Substitutions in an antibody against Rap guanine nucleotide exchange factor 5

The target was the N-terminal Ras-GEF domain of human Rap guanine nucleotide exchange factor 5: DRYVVVSGTPEKILEHLLNDLHLEEVQDKETETLLDDFLLTYTVFMTTDDLCQALLRHYSAKKYQGKEENSDVPRRKRKVLHLVSQWIALYKDWLPEDEHSKMFLKTIYRNVLDDVYEYPILEKELKEFQKILG

The starting antibody Fv had a heavy chain (HC) and a light chain (LC), each numbered sequentially: VH: QVQLVQSGAEVKKPGASVKVSCKASGYTFTSHFIHWVRQAPGQGLEWMGRIFPGTGDTKYAPRLQDRVTMTRDTSTSTVYMELSSLRSEDTAVYYCARAEGRRLDYWGQGTTVTVSS VL: DVVMTQSPLSLPVTLGQPASISCKSSQSLVVPFGIILLNWFQQRPGQSPRRLIYELSNRASGVPDRFSGSGSGTDFTLKISRVEAEDVGVYYCMQDLEFLLTFGQGTRLEIK

Co-folded model of the target and the binder:
């Protein structure tokens, strides 16, 4: 019997991809390939709204894999924003037009606008978002 | 409750330097930008620059970049703004302010600096 | 540098009457999703500035609803529907599009 893709499996894949991103170093080519593969295929496993909600949860998370250092919060936010930028790049004709994903993009952008005042490292991502979405 | 308390008034001669302090309390000092804004008598507000106390990272208004230095002491939760080569045009009230999000809502009481011969 | 220009610089008004203050920016303050990064501050006599309006039209906490902001990419207006004695002071527009924050010259509101 075929194994049904467990709904937690796509979430675990997303968590793994976010954990493996290293934005301050040369990115591992395997990690970038897995990120692209996930973004190209996620609709097989989850709705776009499910992905949006999962990304918001990861963006807002206070803890990261049981670590409790506040310095990790802005790094997790940057990783989510990197994934969202790649998502927009892959689906630029559709993603900003879909009502659910448009609301998500607005919410994320709104959050980054505010968060740069507490996490200055996010300024790069804010400028990238302004460029991509403008 | 966020509070920013600044050092007292100063009188200086042209060519001197002034260092104004701003002691923060009621929040995590290292996690928020502090901005400096000045106001000459009868005139408007001029942004001078900002510092992130967590890293010491600074950005200054280009017009003041040669003369302004912002520093912090994390052990006392205090930021400092130093302005060198003072001129009579530098006579102003100097404010520190902390942002919450994009809301620059927490201001110090101001420090009057008078530059006169 | 984004230059902010206010008019009038002096605004005498009668208690209970409306007031309107104009601000113009040298470049558009529009960012994605129609957000406009224009702020208004009030400075009462002898006090530190306080923010009245952020992102064009949102009132800061505790600001009366007689204050409203409006405008478009480079032309902005602060309105006070009924001026009260406590509204005396100087009003500044400010942009936070760039790290270099810039203010208008200020509009002094006085009761005549």
């Amino acid at each position: 019997d075929r194994y049904v893709v467990v709904s937690g499996t796509p979430e675990k894949i997303l968590e793994h991809l976010l954990n493996d991103l290293h934005l301050e170093e040369v990115q591992d080519k395997e990690t970038e390939t897995l990120l692209d593969d996930f973004l190209l295929t996620y609709t097989v496993f989850m709705t776009t709204d499910d992905l949006c909600q999962a990304l918001l949860r990861h963006y807002s998370a206070k803890k990261y894999q049981g670590k409790e250092e506040n310095s990790d919060v802005p790094r997790r936010k940057r990783k989510v924003l990197h994934l969202v930028s790649q998502w927009i790049a892959l689906y630029k004709d559709w993603l900003p037009e879909d009502e659910h994903s448009k609301m998500f993009l607005k919410t994320i952008y709104r959050n980054v606008l505010d968060d740069v005042y507490e996490y200055p490292i996010l300024e790069k991502e804010l400028k990238e978002f302004q460029k991509i979405l403008g | 409750q966020v509070q920013l308390v600044q050092s007292g008034a100063e009188v200086k001669k042209p060519g001197a330097s002034v260092k104004v302090s701003c002691k923060a309390s009621g929040y995590t000092f290292t996690s928020h930008f502090i901005h400096w804004v000045r106001q000459a008598p009868g005139q408007g507000l001029e942004w001078m620059g900002r510092i992130f106390p967590g890293t010491g990272d600074t950005k200054y208004a280009p017009r003041l970049q040669d003369r302004v230095t912002m520093t912090r002491d994390t052990s006392t939760s205090t930021v400092y703004m130093e302005l060198s080569s003072l001129r009579s045009e530098d006579t102003a009230v100097y404010y520190c302010a902390r942002a919450e999000g994009r809301r620059l809502d927490y201001w110090g009481q101001g420090t009057t600096v008078t530059v006169s011969s | 540098d984004v230059v902010m220009t206010q008019s009038p610089l002096s605004l005498p008004v009668t208690l209970g009457q409306p007031a309107s203050i104009s601000c113009k920016s040298s470049q558009s303050l529009v960012v994605p999703f129609g957000i406009i990064l224009l702020n208004w501050f009030q400075q009462r006599p002898g006090q530190s500035p306080r923010r009245l309006i952020y992102e064009l039209s949102n009132r800061a906490s505790g600001v009366p609803d007689r204050f409203s902001g409006s405008g478009s990419g480079t032309d902005f207006t602060l309105k006070i529907s009924r001026v009260e004695a406590e509204d005396v002071g100087v009003y500044y527009c400010m942009q936070d599009l760039e790290f270099l924050l810039t203010f208008g010259q200020g509009t002094r509101l006085e009761i005549k």

All structures and changes in binding were computed, not measured.

The first trial combined HC p.Phe52Ile/p.Gly101Val with LC p.Phe33Thr/p.Asp96Ile. The starting antibody could not be placed reliably on the target, so the old residues had no known partners. The variant ranked just as poorly and was set aside, its placement equally uncertain.

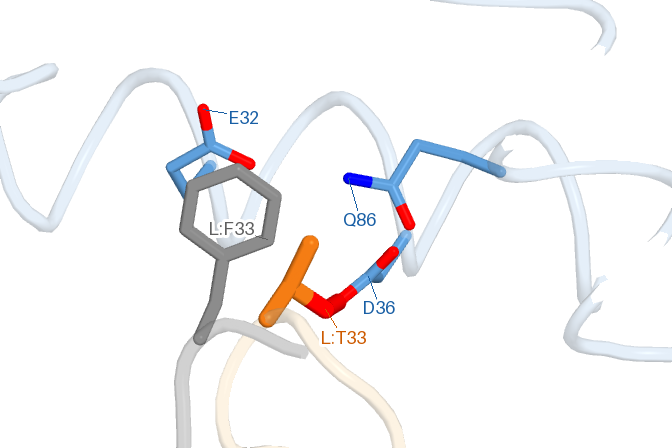
LC p.Phe33Thr, with the old binder laid onto the new pose, the old side chain gray, the new one orange, and target Glu32, Asp36 and Gln86 blue. Here and below, any dashes link polar atoms that lie close in one sampled model; the text goes by what most predictions agree on, which may be fewer bonds.

The second trial took the same unplaced antibody and made HC p.Phe52His/p.Lys59Val and LC p.Phe33Trp/p.Glu55Gln. By the score it was neither superior nor inferior. No credible pose emerged, and the start remained the parent sequence, the best design so far.

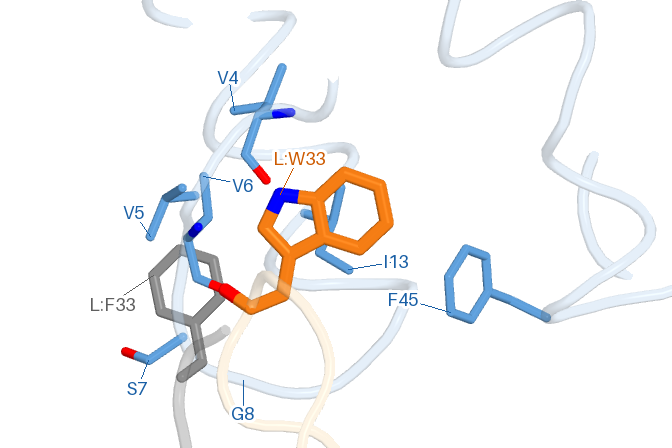
LC p.Phe33Trp, with the old binder overlaid on the new pose, beside target Val4 to Gly8, Ile13 and Phe45.

Next came LC p.Phe33Met alone, in CDR-L1, where the phenylalanine had no assignable contacts. It ranked slightly better and was kept. The model now placed the methionine against target Lys102, Leu105, Lys106 and Leu133. Its flexible, nonpolar side chain probably settled among the leucines and the hydrocarbon stems of the lysines.

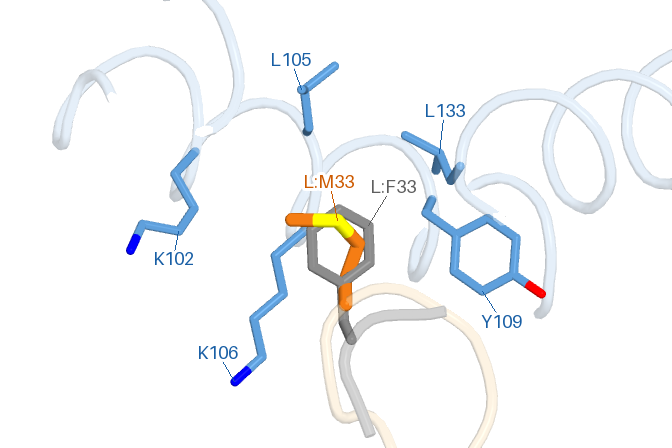
LC p.Phe33Met with target Lys102, Leu105, Lys106, Tyr109 and Leu133.

The fourth trial joined HC p.Ser31Asp to LC p.Met33Phe/p.Phe99Leu/p.Leu100Pro. HC Ser31 had grazed target Glu118, LC Met33 had occupied the leucine patch, and the two CDR-L3 residues had no lasting contacts. The combination was predicted to be damaging and was dropped. A reliable pose was lost again. An aspartate near a glutamate, or a proline constraining the loop, might have contributed, but no single substitution could be blamed.

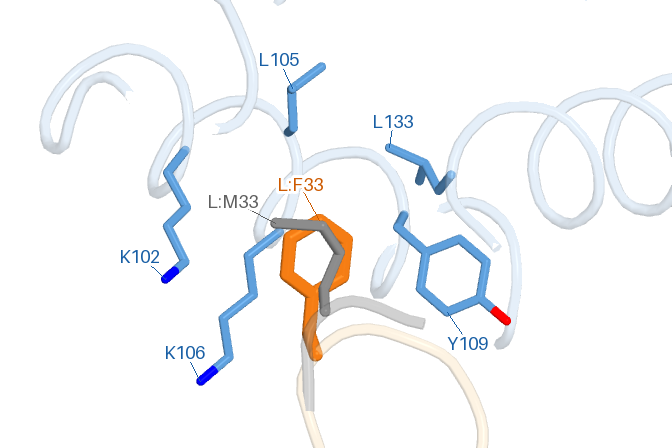
LC p.Met33Phe with target Lys102, Leu105, Lys106, Tyr109 and Leu133.

The fifth trial made HC p.Ala99Leu/p.Glu100Asn/p.Gly101Lys in CDR-H3, plus LC p.Phe99Ile. Of the old residues, only HC Gly101 had reached the target, brushing Asp114 and Tyr117. Slightly superior by the score, this became the parent sequence. HC Lys101 and LC Ile99 now leaned on target Tyr117, with HC Leu99 just reaching it, and the isoleucine also met target Val116. HC Arg102 left that tyrosine for a salt bridge with target Asp114. Covering the ring and pairing the charges may both have helped.

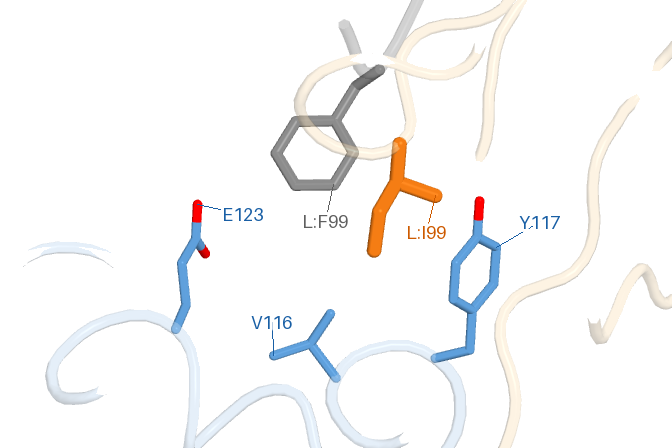
LC p.Phe99Ile with target Val116, Tyr117 and Glu123.

The sixth trial was LC p.Met33Phe by itself. The methionine had been resting on target Lys102, Leu105, Lys106, Tyr109 and Leu133. The variant was predicted to bind far better and was carried forward. Phenylalanine touched the same residues except Lys102, so new partners did not explain the gain. A rigid ring may have fitted the patch more snugly. Yet this same residue had been present in designs with no reliable pose, which suggested that its value depended on the other loops.

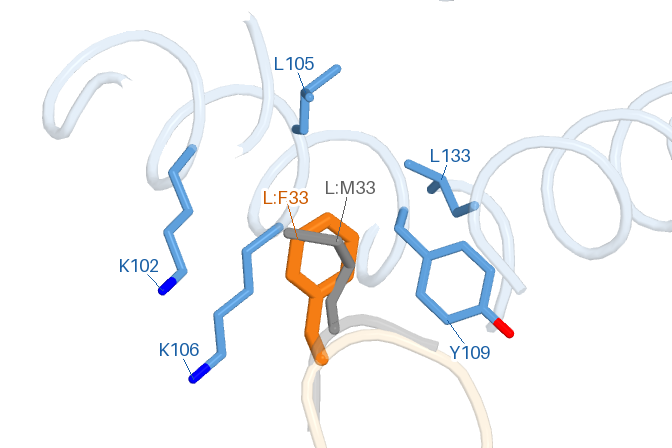
LC p.Met33Phe among target Lys102, Leu105, Lys106, Tyr109 and Leu133.

In the seventh trial, HC p.Lys101Phe replaced the lysine lying against target Tyr117. It ranked worse, and the lysine stayed. The ring reached target Leu113 and Asp114 as well as Tyr117, while LC Ile99 lost target Val116 and HC Lys59 approached the like charge of target Lys127. Touching more residues was not enough, perhaps because a wholly nonpolar side chain made a poor neighbor for an aspartate.

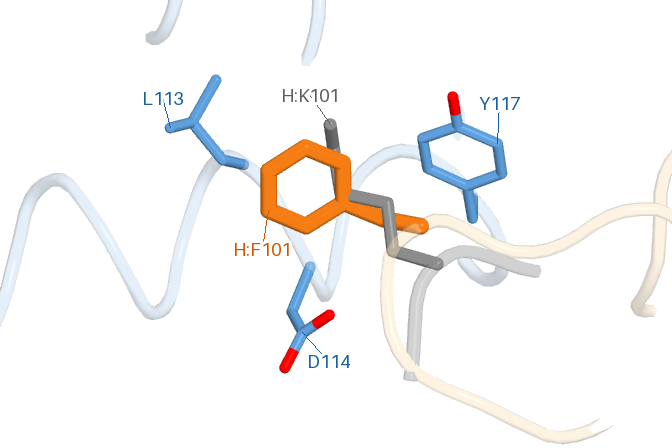
HC p.Lys101Phe with target Leu113, Asp114 and Tyr117.

HC p.Lys101Tyr then replaced that same lysine on target Tyr117. It was predicted to be tolerated, ranking about level, and was not adopted. The new tyrosine spread across target Arg110, Leu113, Asp114 and Tyr117, although HC His32 and LC Ile35 lost contacts. Taken together, lysine, phenylalanine and tyrosine suggested that this position suited a nonpolar body with a polar tip.

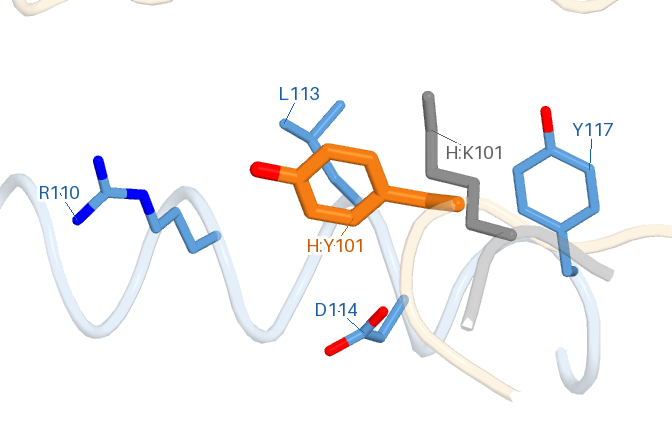
HC p.Lys101Tyr with target Arg110, Leu113, Asp114 and Tyr117.

The ninth trial combined HC p.Phe33Thr, in CDR-H1, with LC p.Val31Thr/p.Leu100Asn. HC Phe33 had lain on target Tyr117 and Pro120, LC Val31 had touched target Tyr109, and LC Leu100 had no consistent partner. The set was predicted to be advantageous, and all three were kept. HC Thr33 hydrogen-bonded to the backbone of target Glu118 through both its own backbone and its hydroxyl. LC Thr31 added a hydrogen bond to target Tyr109, while LC Asn100 stayed unengaged. Nearby, HC His32 gained a hydrogen bond to target Glu118, and HC Arg50 a salt bridge to target Glu123. This polar network plausibly accounted for the joint gain.

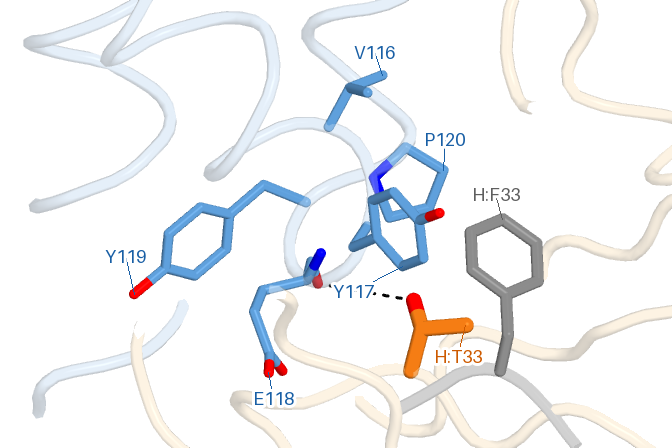
HC p.Phe33Thr with target Val116, Tyr117, Glu118, Tyr119 and Pro120.

The tenth trial, HC p.Phe52Leu, changed a CDR-H2 ring that sat on target Tyr119 and Pro120. It ranked slightly worse and was discarded. Leucine kept only Tyr119, and the HC Arg50 salt bridge disappeared. The smaller side chain presumably covered this surface less well.

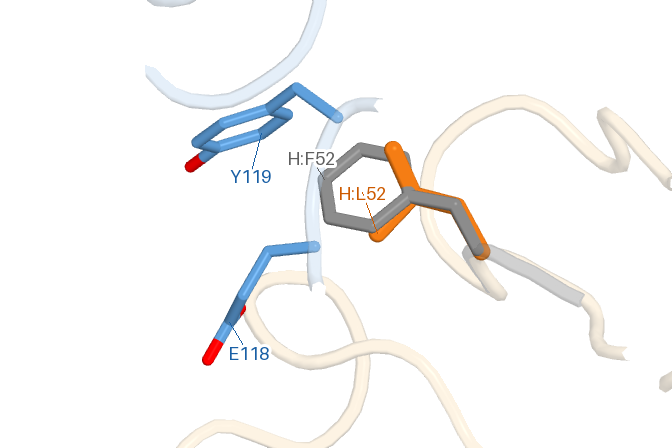
HC p.Phe52Leu, with the old binder overlaid on the new pose, beside target Glu118 and Tyr119.

HC p.Thr33His followed, at the threonine bonded to the backbone of target Glu118. Predicted binding was worse, so threonine remained. Histidine rested on target Pro120 and made neither hydrogen bond, and new salt bridges from HC Arg103 to target Asp115 and Glu118 did not make up the difference. Like the earlier phenylalanine, the ring was probably too bulky to let the two backbones meet.

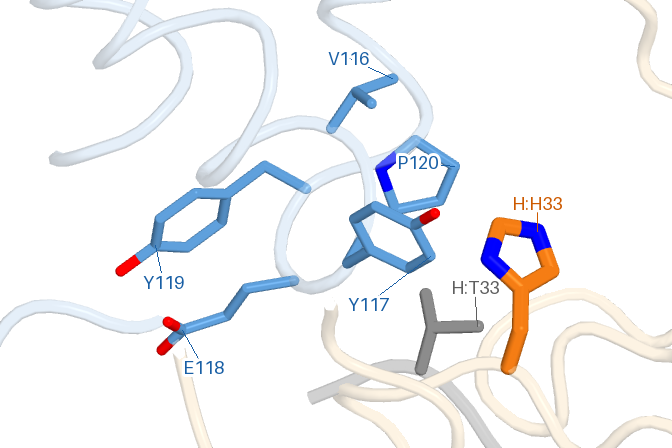
HC p.Thr33His with target Val116, Tyr117, Glu118, Tyr119 and Pro120.

The twelfth trial was HC p.Arg103Tyr, at a CDR-H3 arginine with no stable target contact in the parent sequence. The ranking was essentially unchanged, and arginine was retained. Tyrosine found no steady partner either, which was likely why the exchange mattered so little.

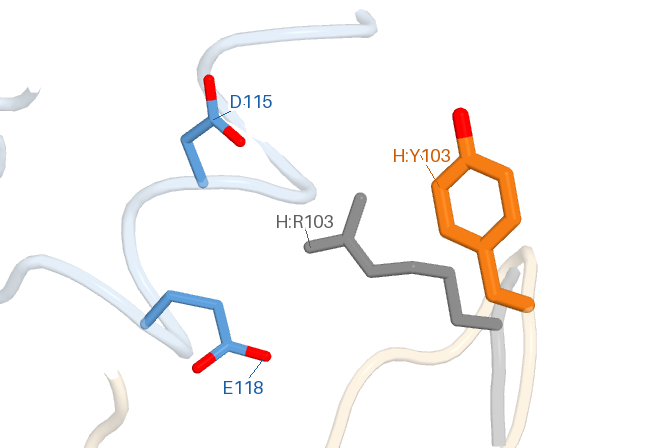
HC p.Arg103Tyr with target Asp115 and Glu118.

Its neighbor changed next, with HC p.Arg102Tyr. This arginine had formed a salt bridge with target Asp114 while sitting close to target Arg110. The variant was superior by the score and became the parent sequence. Tyrosine lay against both residues, and HC Thr30 and Ser31 gained hydrogen bonds to target Asn70. Relieving the repulsion between two arginines, while supplying a flat surface, may have outweighed the lost salt bridge.

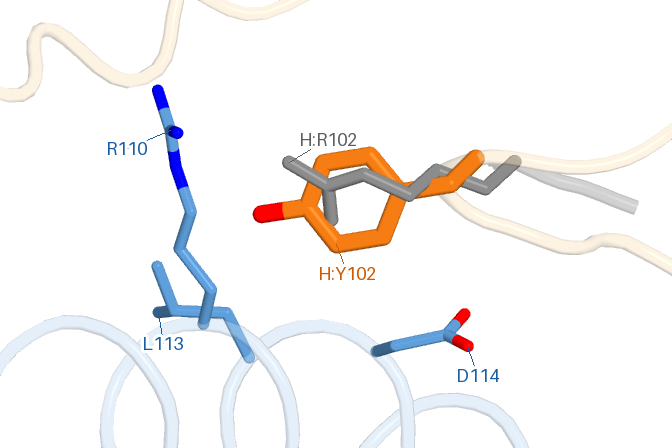
HC p.Arg102Tyr with target Arg110, Leu113 and Asp114.

The fourteenth trial paired HC p.Thr33Phe/p.Lys101Gly with LC p.Ile99Leu. The threonine had held target Glu118, the lysine had contacted target Leu113, Asp114 and Tyr117, and the isoleucine had by then moved onto target Pro120 and Glu123. The set was predicted to be severely damaging and was rejected. The antibody shifted and lost hydrogen bonds to target Asn70. HC Phe33 returned to target Tyr117 and Pro120, HC Gly101 only skimmed Tyr117, and LC Leu99 met target Val116 and Tyr117. Removing two HC footholds at once was a likely cause, though the three effects could not be separated.

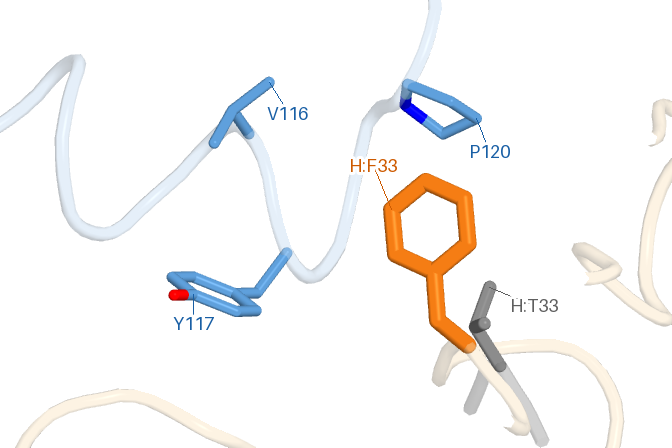
HC p.Thr33Phe, with the old binder overlaid on the new pose, beside target Val116, Tyr117 and Pro120.

The fifteenth trial, LC p.Leu97Tyr, altered a CDR-L3 residue whose backbone hydrogen-bonded to target Lys127. It was inferior by the score and was not kept. That bond vanished, and the tyrosine made only glancing contact with target Leu126 and Gln130. The larger side chain may have nudged the loop out of position.

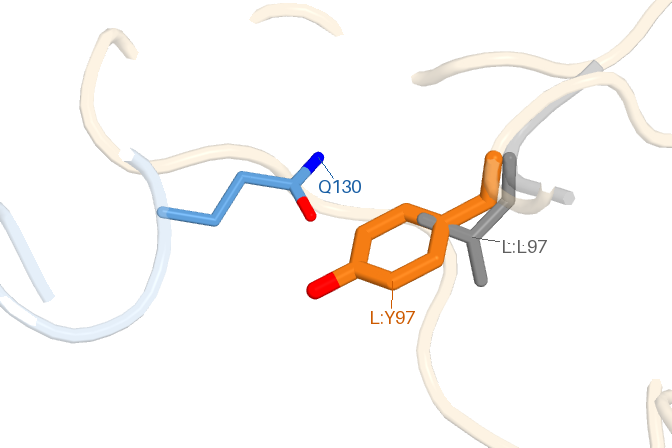
LC p.Leu97Tyr with target Gln130.

The best design overall was therefore the one from the thirteenth trial: VH: QVQLVQSGAEVKKPGASVKVSCKASGYTFTSHTIHWVRQAPGQGLEWMGRIFPGTGDTKYAPRLQDRVTMTRDTSTSTVYMELSSLRSEDTAVYYCARLNKYRLDYWGQGTTVTVSS VL: DVVMTQSPLSLPVTLGQPASISCKSSQSLVTPFGIILLNWFQQRPGQSPRRLIYELSNRASGVPDRFSGSGSGTDFTLKISRVEAEDVGVYYCMQDLEINLTFGQGTRLEIK

It carried HC p.Phe33Thr/p.Ala99Leu/p.Glu100Asn/p.Gly101Lys/p.Arg102Tyr and LC p.Val31Thr/p.Phe99Ile/p.Leu100Asn, with LC Phe33 restored. It ranked far better than the start, and its interface was predicted with confidence.

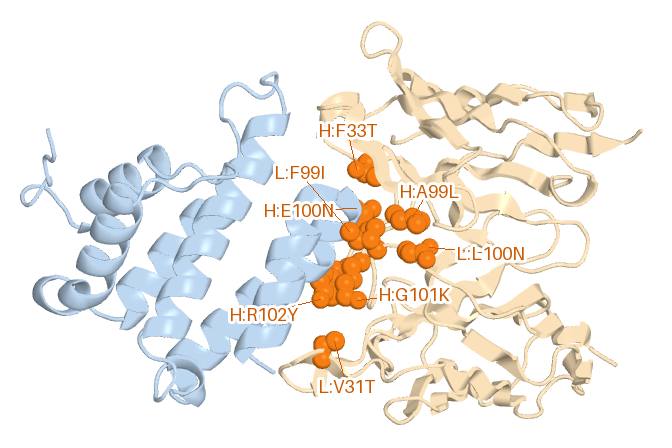
The whole final complex, with the target pale blue, the binder pale orange, and side chains that differ from the start as orange spheres.

So what did this target want from a binder? On the LC, the predictions favored phenylalanine at position 33, against target Leu105, Tyr109 and Leu133, once the other loops supported the pose. On the HC, they favored a small hydrogen-bonding threonine at 33 against the backbone of target Glu118, a long side chain with a polar tip at 101 beside target Asp114 and Tyr117, and a neutral tyrosine at 102 against target Arg110. They also mildly preferred phenylalanine to leucine at HC 52, on target Tyr119. HC Leu99, LC Thr31 and LC Ile99 joined the interface too, but were only ever introduced in groups. The predictions argued against rings at HC 33 and LC 97, phenylalanine and possibly glycine at HC 101, and a positive charge at HC 102, even one that made a salt bridge.